# An antibody Fv against a DUF433 protein

The target was a DUF433 domain-containing protein from Thermoleophilia: MGRASRTFSARFAGDVVERLEARTDNKSALAERYVDEGMRMDDHPGITFRDGPAGRRAALAVGPDVWEVVSVLKSGEDSGAAAITGTAEYLQLDASQVRAAVGYYAVFQDEIDNWISRNRQEAEAAEAAWRREQALLS

The starting Fv, numbered sequentially along each chain, was: VH: QVQLQQPGAELVKPGASVKLSCKASGYNFDLNIIHWVKQRPGRGLEWIGRIYPRYGLTKYNEKFKSKATLTVDKPSSTAYMQLSSLTSEDSAVYYCARQDFLNQYLSGYWGQGTTLTVSS VL: QAVVTQESALTTSPGETVTLTCRSSTGAIKSSNGANWVQEKPDHLFTGLIGGGNQRLPGVPARFSGSLIGDKAALTITGAQTEDEAIYFCALRYKFQYVFGGGTKLTVL

Predicted structure:
């Protein structure tokens, strides 16, 4: 599912362009990622982005991924402020870190819900594959 | 093949320490919480604590906080519980049990238990 | 700390419906306590049956169901079978910690 792109033009200092070009063969894509993530980090202090085998995802700058924080919060037994403090205790975080993840989720629900669903699906698939291997070897 | 493999028995002397193992297979070790449970005859089950392997995050029953230390070795997908300053009260069967991180309940998968005997 | 209380023993017959209960010393059990039901058969064979109060775990027969009844959590076995003779433990979650009940010995005659 793609969104229609629109052209945006800007002039950068030459050394910035050189550093961008040294990083990638697709400078339009990387520049877009930098701008988008930069704006998200400005809007959501305490959130950063990390690469991993399953792709790039939002995370606490210090701490777990946003989808992990949200998963705990959704499965907790409390609501409101108590849900935040309970989640913070579970993950050994400050309440402010949990609030940052919640604030990010409030804006980017589909992104985070997809990460939760994908991780559940991958875990189920891996367990099923292991069961098939054990059945074959028995 | 069980998802959680534990040694059947350990025999140790009072005052010593022991490190009980729980080797996992068949699921993503990083994303599953390992709980430890103590069973003594006629005493039911006691929850000792749990560990979230991805970050090494532990939570202990206060009763066991000075007795038990939970750790993991991620490359071997193995959880450990060290019990210190052993006494006869520590003689019991110890289980590890899996909790799926994405679900907040103990799974159907328990280890077969390790019988710890602290000789007099 | 919370104390979780269960019947010490119950007797039923094949084909009967039996309900085991689980009570918390802290008050009415809520869905957020996520009652877990675990079966122990001879030789320390533990199997999880119900999680999250009412979620039947994979491979668990449909005759097992979990619910809340009044202030208590309940495990209902609809159409008990002789192989259901076992000890059943309730575990309740409080602030991400678990407290087990004393277990109910179910006899199926």
């Amino acid at each position: 599912m793609g969104r229609a792109s629109r052209t945006f033009s800007a002039r950068f200092a030459g050394d910035v362009v050189e550093r961008l070009e040294a990083r990638t063969d697709n400078k339009s894509a990387l520049a877009e990622r930098y701008v988008d993530e930069g704006m998200r980090m400005d809007d959501h202090p305490g959130i950063t982005f990390r690469d991993g085998p399953a792709g790039r995802r939002a995370a606490l700058a210090v701490g777990p991924d946003v989808w992990e924080v949200v998963s705990v919060l959704k499965s907790g037994e409390d609501s409101g402020a108590a849900a935040i403090t309970g989640t913070a205790e579970y993950l050994q975080l400050d309440a402010s870190q949990v609030r940052a993840a919640v604030g990010y989720y409030a804006v980017f629900q589909d992104e985070i819900d997809n990460w939760i669903s994908r991780n559940r699906q991958e875990a189920e698939a891996a367990e099923a594959a292991w069961r098939r291997e054990q059945a074959l070897l028995s | 093949q069980v998802q959680l493999q534990q040694p059947g028995a350990e025999l140790v002397k009072p005052g010593a320490s022991v490190k009980l193992s729980c080797k996992a297979s068949g699921y993503n070790f990083d994303l599953n919480i390992i709980h430890w449970v103590k069973q003594r005859p006629g005493r039911g089950l006691e929850w000792i604590g749990r560990i979230y392997p991805r970050y090494g995050l532990t939570k202990y029953n206060e009763k066991f906080k000075s007795k038990a230390t939970l750790t993991v070795d991620k490359p071997s997908s193995t959880a450990y519980m060290q019990l210190s300053s052993l006494t006869s009260e520590d003689s019991a069967v110890y289980y590890c049990a899996r909790q799926d991180f994405l679900n907040q309940y103990l799974s159907g998968y328990w280890g077969q238990g390790t019988t710890l005997t602290v000789s007099s | 700390q919370a104390v979780v209380t269960q019947e010490s023993a119950l007797t039923t017959s094949p084909g009967e419906t039996v309900t085991l209960t689980c009570r918390s010393s802290t008050g009415a059990i809520k869905s957020s306590n996520g009652a877990n039901w675990v079966q122990e058969k001879p030789d320390h064979l533990f199997t999880g049956l119900i999680g999250g109060g009412n979620q039947r775990l994979p491979g668990v027969p449909a005759r097992f169901s979990g619910s809340l009844i009044g202030d208590k959590a309940a495990l209902t076995i609809t159409g008990a079978q002789t192989e259901d003779e076992a000890i059943y433990f309730c575990a309740l979650r409080y602030k991400f910690q678990y407290v087990f009940g004393g277990g109910t010995k179910l006899t199926v005659l």

All structures and changes in binding described here were computed, and none was measured at the bench.

## CDR-H3 and the loops around it

We begin with two heavy-chain replacements in CDR-H3, N103D and Q104H. Asn103 had no lasting contact with the target, while Gln104 rested against its Ser75. The variant was predicted to bind more tightly than the start, and it became the reference, the design that later variants had to beat. His104 stayed against Ser75 and Asp103 had no steady partner, so the local contacts did not explain the gain.

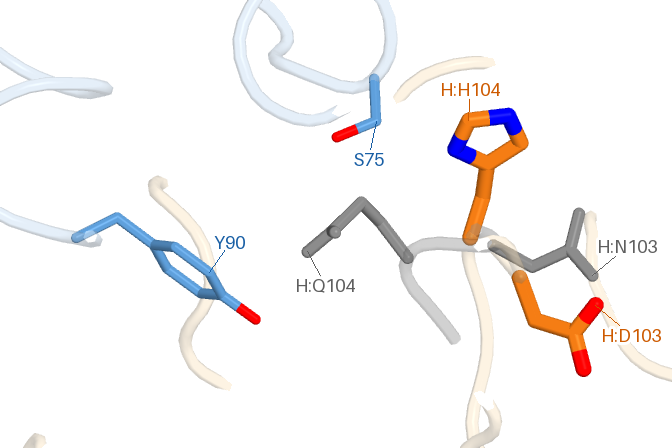
Heavy-chain Q104H and N103D, with old side chains in gray, new ones in orange, and the target's Ser75 and Tyr90 in blue. Here and below, any dashes link polar atoms that lie close in one sampled model; the discussion ignores those that don't recur across predictions.

The next variant combined heavy-chain G26A and Y55T with light-chain R93K. Gly26 had grazed the target's Trp130, Tyr55 had covered Pro64 and hydrogen-bonded to Glu68, and Arg93 had bonded to the backbone of Ser75. This one came out behind in the prediction and was dropped. Thr55 only just reached Pro64, and neither Ala26 nor Lys93 held a contact. Shortening two working side chains probably cost it.

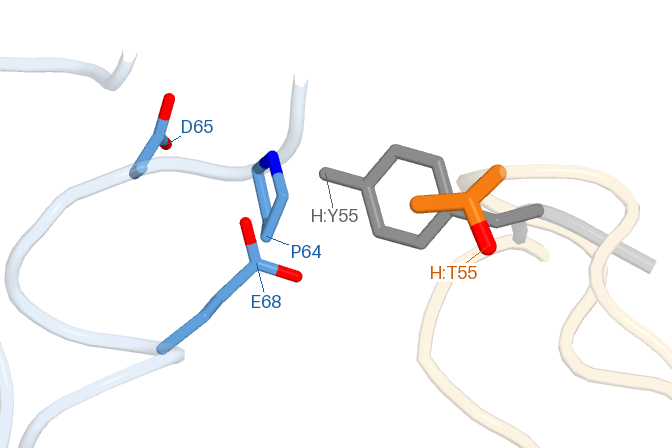
Heavy-chain Y55T beside the target's Pro64, Asp65 and Glu68.

Then came heavy-chain K59R with light-chain P58N and F96Y. Lys59 had formed a salt bridge with the target's Glu89, Pro58 had brushed Glu127 and Arg131, and Phe96 had nestled against Val72, Gly76 and Tyr90. The variant scored far below the reference, which stayed. No reliable binding arrangement emerged, so there were no new contacts to read. A hydroxyl may fit poorly in the largely nonpolar site around Phe96, though any of the three could have been responsible.

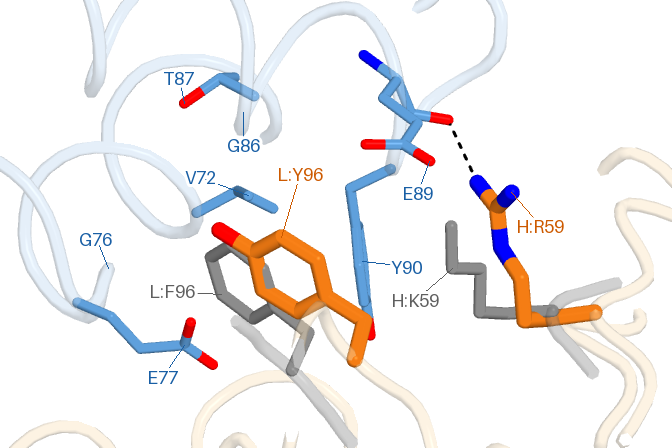
Light-chain F96Y and heavy-chain K59R, with target residues including Val72, Gly76, Glu89 and Tyr90.

Heavy-chain F101M and Y109W were tried with light-chain F96L. Phe101 had lain against the target's Trp67, Glu68 and Val72, right next to Phe96's site, and Tyr109 had hydrogen-bonded to Glu127 and Arg131. Together they were expected to hurt badly, and none was kept. Again the position of the Fv was left uncertain. Removing both rings from around Val72 may have hollowed out the middle of the interface.

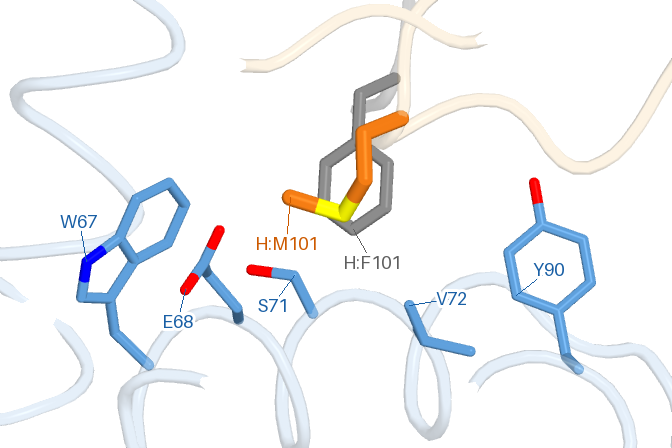
Heavy-chain F101M among the target's Trp67, Glu68, Ser71, Val72 and Tyr90.

Now consider heavy-chain D100F on its own. Asp100 had sat close to the target's Glu127, one negative charge facing another. The variant was predicted to bind much more tightly and took over as the reference. Phe100 settled against Arg120 and Ala123. One replacement thus appeared to do two jobs: it removed a repulsion, and it laid a broad ring on a helix where a small alanine left room.

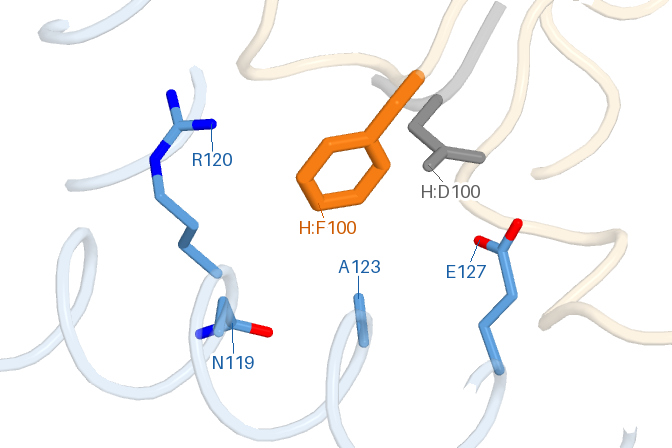
Heavy-chain D100F with the target's Asn119, Arg120, Ala123 and Glu127.

## CDR-H1 and the rim of the site

Heavy-chain G26M was paired with light-chain Y94K. Both old residues had been marginal, Gly26 skimming the target's Glu127 and Trp130, and Tyr94 skimming Glu77. The prediction was essentially unchanged, so the reference stood. Met26 found no steady partner, and Lys94 remained at the fringe of Glu77. An opposite charge nearby evidently did not guarantee a salt bridge.

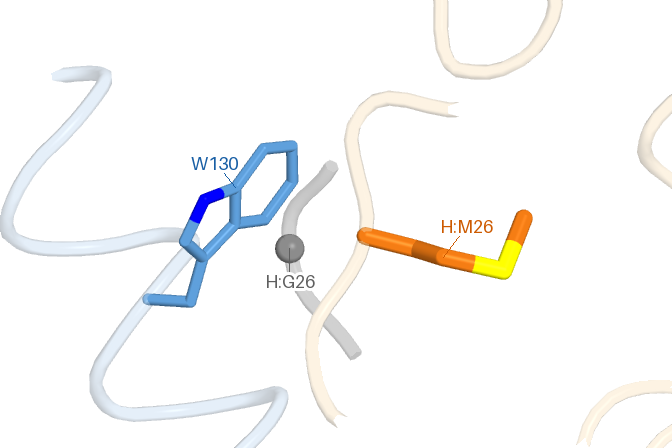
Heavy-chain G26M near the target's Trp130.

In the heavy chain, G26F then came with Y109A. By now Tyr109 only brushed the target's Glu127 and Arg131, and Gly26 still lay at the edge of Glu127 and Trp130. This variant scored level with the reference and was not adopted. Phe26 made only glancing contact, and Ala109 held none, suggesting that neither position carried much load in this design.

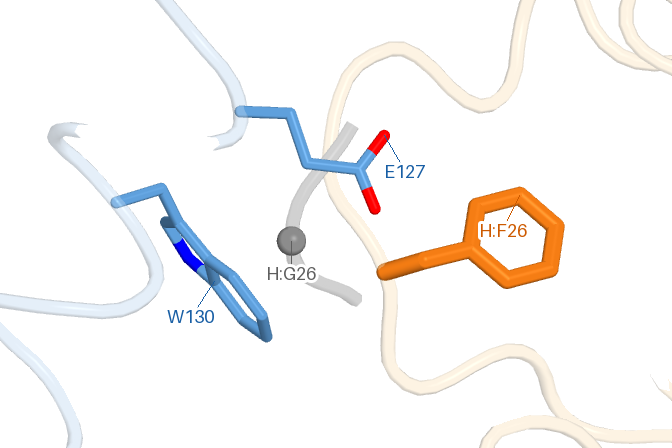
Heavy-chain G26F near the target's Glu127 and Trp130.

Next were heavy-chain D103E and light-chain S32G. In the current reference, Asp103 had acquired a salt bridge to the target's Arg120, and Ser32 leaned on Glu77. Binding was predicted to be weaker, and the pair was set aside. Glu103 lost the bridge, while Gly32 scarcely reached Glu77. Glutamate has the same charge as aspartate, but its extra carbon may have put that charge in the wrong place.

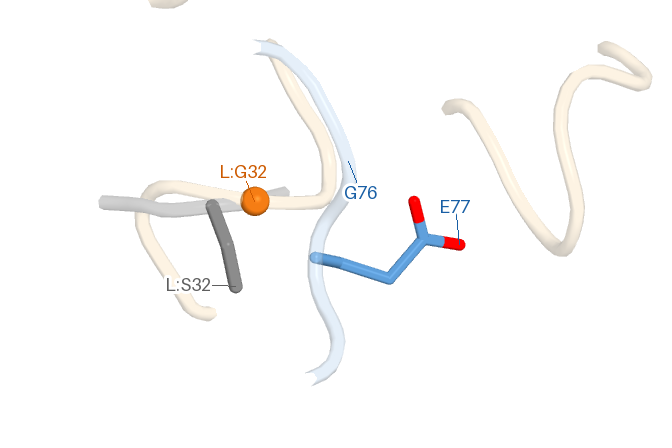
Light-chain S32G beside the target's Gly76 and Glu77.

Two heavy-chain replacements followed, N28I and Y55R. Asn28 had lacked a steady partner, whereas Tyr55 had contacted the target's Pro64 and Glu68. The variant came out ahead in the prediction and became the reference. Ile28 lay against Ala123 and Ala126, a natural match of nonpolar surfaces. Arg55 kept the Pro64 contact and formed salt bridges with Asp65 and Glu68, although it also approached the target's positive Arg57. Either replacement could have supplied the gain.

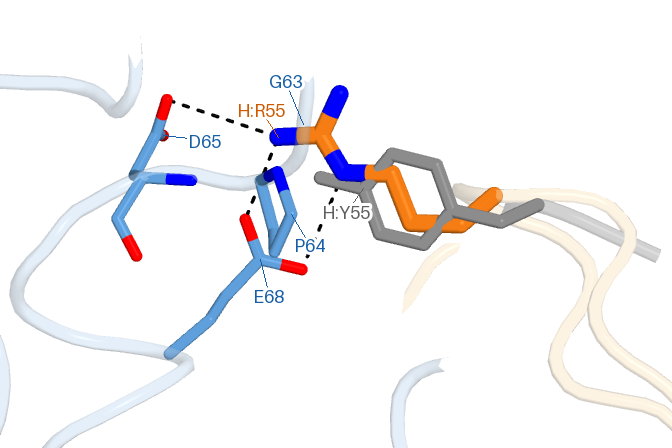
Heavy-chain Y55R with the target's Gly63, Pro64, Asp65 and Glu68.

Heavy-chain G26F returned, this time with D103Q in the same chain. Gly26 had lightly touched the target's Ala126, Glu127 and Trp130, and Asp103 had been paired with Arg120. The combination scored below the reference and was discarded. Neither new side chain held a contact, and Ile28 slipped off Ala126. Since G26F had earlier been part of a neutral variant, suspicion fell mainly on the lost charge at position 103.

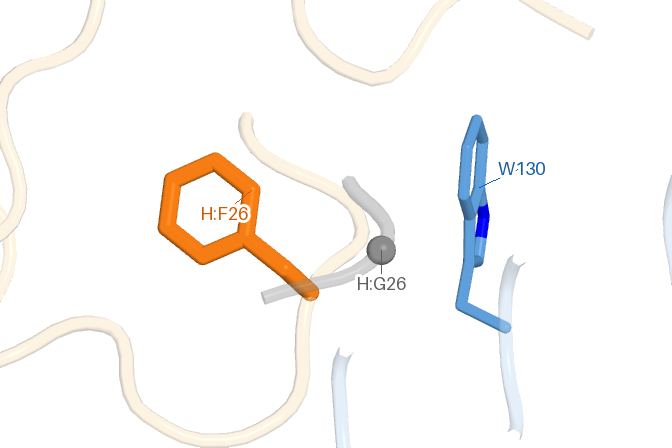
Heavy-chain G26F beside the target's Trp130.

## CDR-H2 and the neighbouring loops

Heavy-chain L57R was a single replacement in CDR-H2, where Leu57 had rested on the target's Leu91 and Gln92. Much weaker binding was predicted, and the reference kept its leucine. The new arginine hardly reached Gln92 and left Leu91 altogether. Farther away, heavy-chain His104 and light-chain Arg93 lost their hydrogen bonds to the target's backbone. A long, charged side chain seemed to suit this nonpolar contact poorly enough to disturb the wider fit.

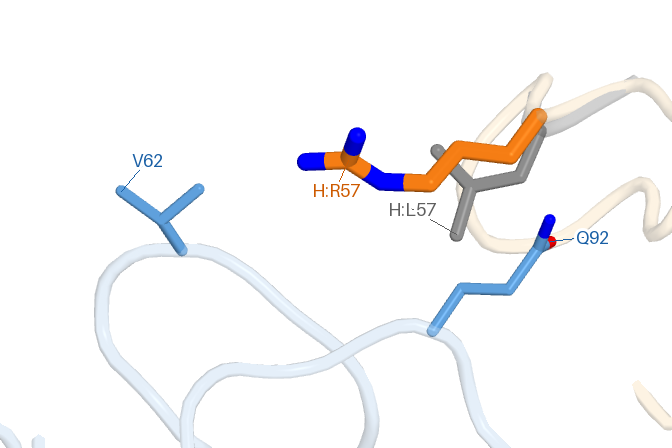
Heavy-chain L57R with the target's Val62 and Gln92, the old binder laid onto the new pose.

Another variant joined heavy-chain R54E and L57V to light-chain N33R. Arg54 had bridged to the target's Asp65 and Glu68 despite lying near its Arg57. Leu57 had contacted Leu91 and Gln92, and Asn33 had grazed Glu77. The result fell far behind in the prediction and was not carried forward. Val57 kept both contacts and Arg33 leaned against Glu77, but Glu54 had no steady partner. Reversing a charge in front of two acidic residues was the likeliest cause.

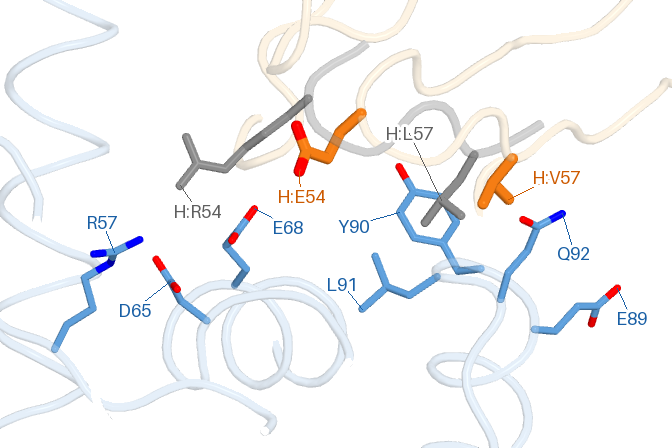
Heavy-chain L57V and R54E, with target residues including Arg57, Asp65, Glu68, Leu91 and Gln92.

Heavy-chain L102R was combined with light-chain S32P. Leu102 had fitted among the target's Trp67, Ile116, Asn119 and Arg120, with a backbone hydrogen bond to Arg120, and Ser32 had touched Glu77. These replacements were expected to hurt severely, so the reference held. Arg102 retained only Ile116 and Arg120, bringing its positive charge up against the latter. Heavy-chain Phe100 also came off Arg120, and Pro32 lost Glu77. Repulsion in a site suited to leucine offered a plausible explanation.

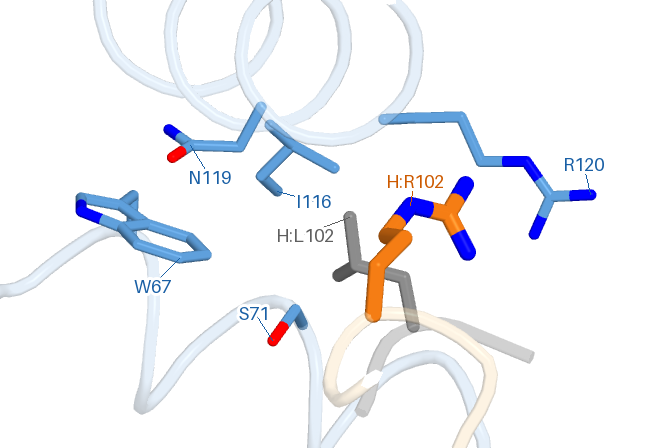
Heavy-chain L102R among the target's Trp67, Ser71, Ile116, Asn119 and Arg120.

Heavy-chain L57V then appeared with heavy-chain I33N and light-chain S32R. Ile33 had only skimmed the target's Tyr90, Leu57 had lain on Leu91 and Gln92, and Ser32 on Glu77. This variant scored above the reference and replaced it. Asn33 hydrogen-bonded to Tyr90, Val57 preserved the leucine's contacts, and Arg32 had no steady partner. Heavy-chain Tyr52 and Phe101 also gained contact with Leu91 and Tyr90, respectively. A closer fit around Tyr90 may have helped, though the credit could not be divided.

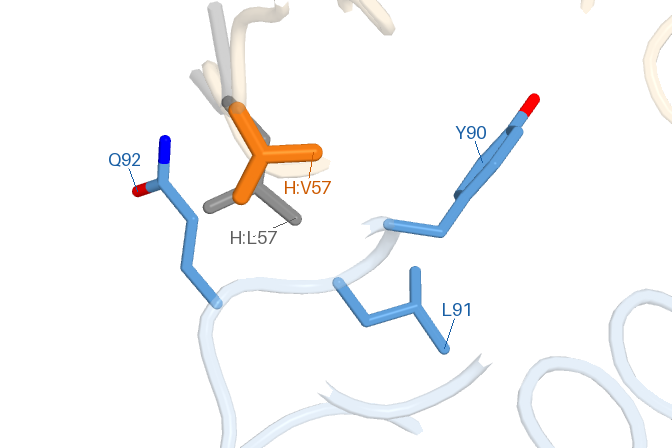
Heavy-chain L57V against the target's Tyr90, Leu91 and Gln92.

We come to heavy-chain G26E and Y52F. Gly26 had been just within reach of the target's Glu127 and Trp130, while Tyr52 had hydrogen-bonded to Glu68 and pressed against it and Leu91. The variant was predicted to bind more weakly and was dropped. Phe52 kept only a faint touch on Glu68, heavy-chain Arg54 lost its bridge to Asp65, and Glu26 held no contact. The tyrosine's hydroxyl probably helped anchor the loop, although adding an acid near Glu127 may also have cost something.

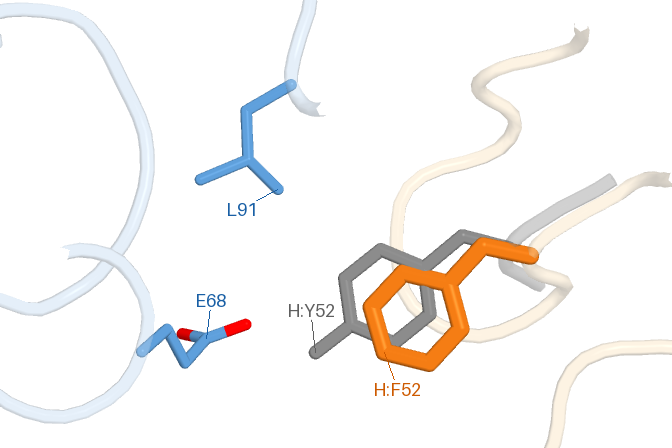
Heavy-chain Y52F with the target's Glu68 and Leu91.

Heavy-chain T58Y changed a residue whose backbone had hydrogen-bonded to the target's Gln92. It made little difference to the prediction, and Thr58 stayed. Tyr58 kept the same bond, though heavy-chain Arg50 lost its own to the backbone of Tyr90. A contact made through the main chain can be largely indifferent to the side chain, as it seemed to be here.

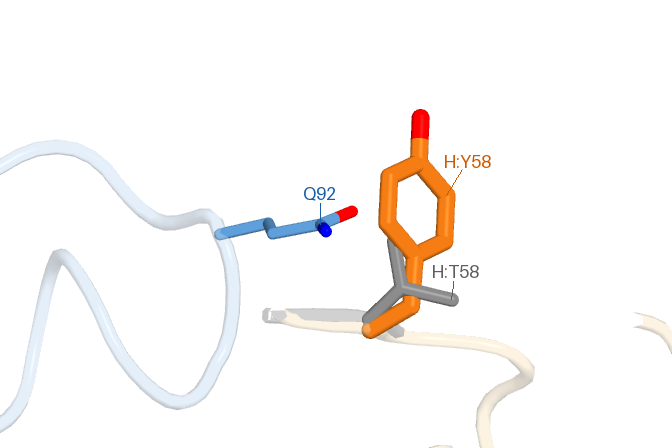
Heavy-chain T58Y beside the target's Gln92.

Heavy-chain R55L removed an arginine that had covered the target's Pro64, bridged to Asp65 and Glu68, and approached its Arg57. The variant came out about even in the prediction, leaving the reference in place. Leu55 kept only the Pro64 contact, so the lost salt bridges may have been offset by relief from repulsion. Tyrosine, arginine and leucine all covered Pro64, whereas threonine hardly did, hinting that reach mattered more than charge.

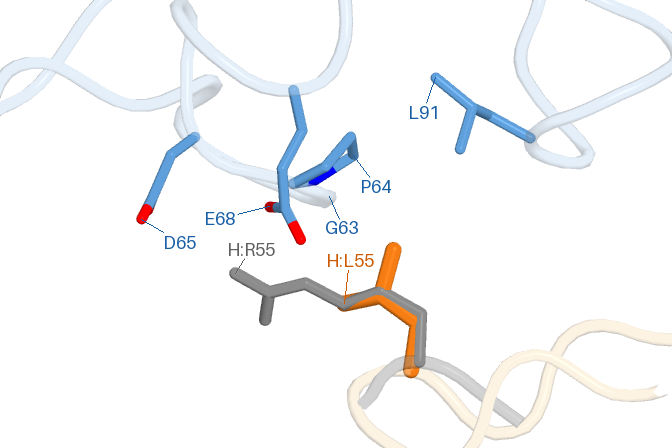
Heavy-chain R55L with the target's Gly63, Pro64, Asp65, Glu68 and Leu91.

## What this target wants from a binder

The best design carried heavy-chain N28I, I33N, Y55R, L57V, D100F, N103D and Q104H, plus light-chain S32R. It was predicted to bind much more tightly than the start, with a confidently modelled interface.

Its sequence was: VH: QVQLQQPGAELVKPGASVKLSCKASGYIFDLNNIHWVKQRPGRGLEWIGRIYPRRGVTKYNEKFKSKATLTVDKPSSTAYMQLSSLTSEDSAVYYCARQFFLDHYLSGYWGQGTTLTVSS VL: QAVVTQESALTTSPGETVTLTCRSSTGAIKSRNGANWVQEKPDHLFTGLIGGGNQRLPGVPARFSGSLIGDKAALTITGAQTEDEAIYFCALRYKFQYVFGGGTKLTVL

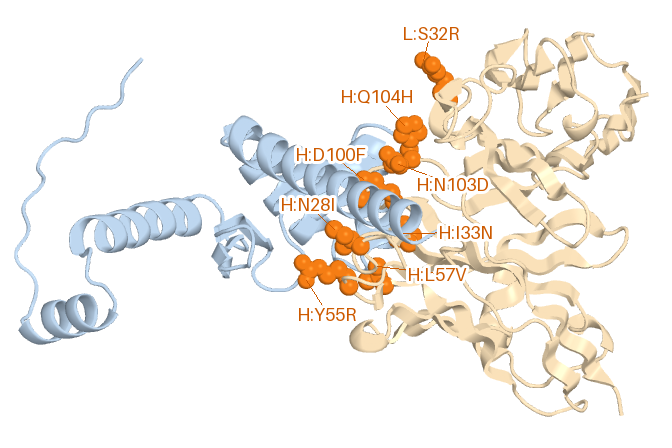
The whole final complex, with the target in pale blue, the binder in pale orange, and side chains that differ from the start as orange spheres.

The predictions favored a nonpolar centre, with heavy-chain Phe101 and light-chain Phe96 over the target's Val72 and Tyr90. Along the target's helix from Ile116 to Ala126, they favored heavy-chain Leu102, Ile28 and, most clearly, Phe100. Heavy-chain position 57 suited leucine or valine against the target's Leu91, and position 55 suited a side chain long enough to cover Pro64.

Around that centre, the favored polar groups were precisely placed: heavy-chain Arg54 facing the target's Asp65 and Glu68, Tyr52 bonding to Glu68, Asn33 to Tyr90, and Asp103 to Arg120, with light-chain Arg93 at Ser75 and Glu77. Most of these preferences were inferred from variants with several replacements.

The predictions argued against acids at heavy-chain positions 54 and 100, arginine at 57 or 102, and a longer side chain at 103. Extra bulk at heavy-chain 26 or 58 brought no evident benefit. Above all, they favored covering the target's nonpolar patches while keeping like charges apart.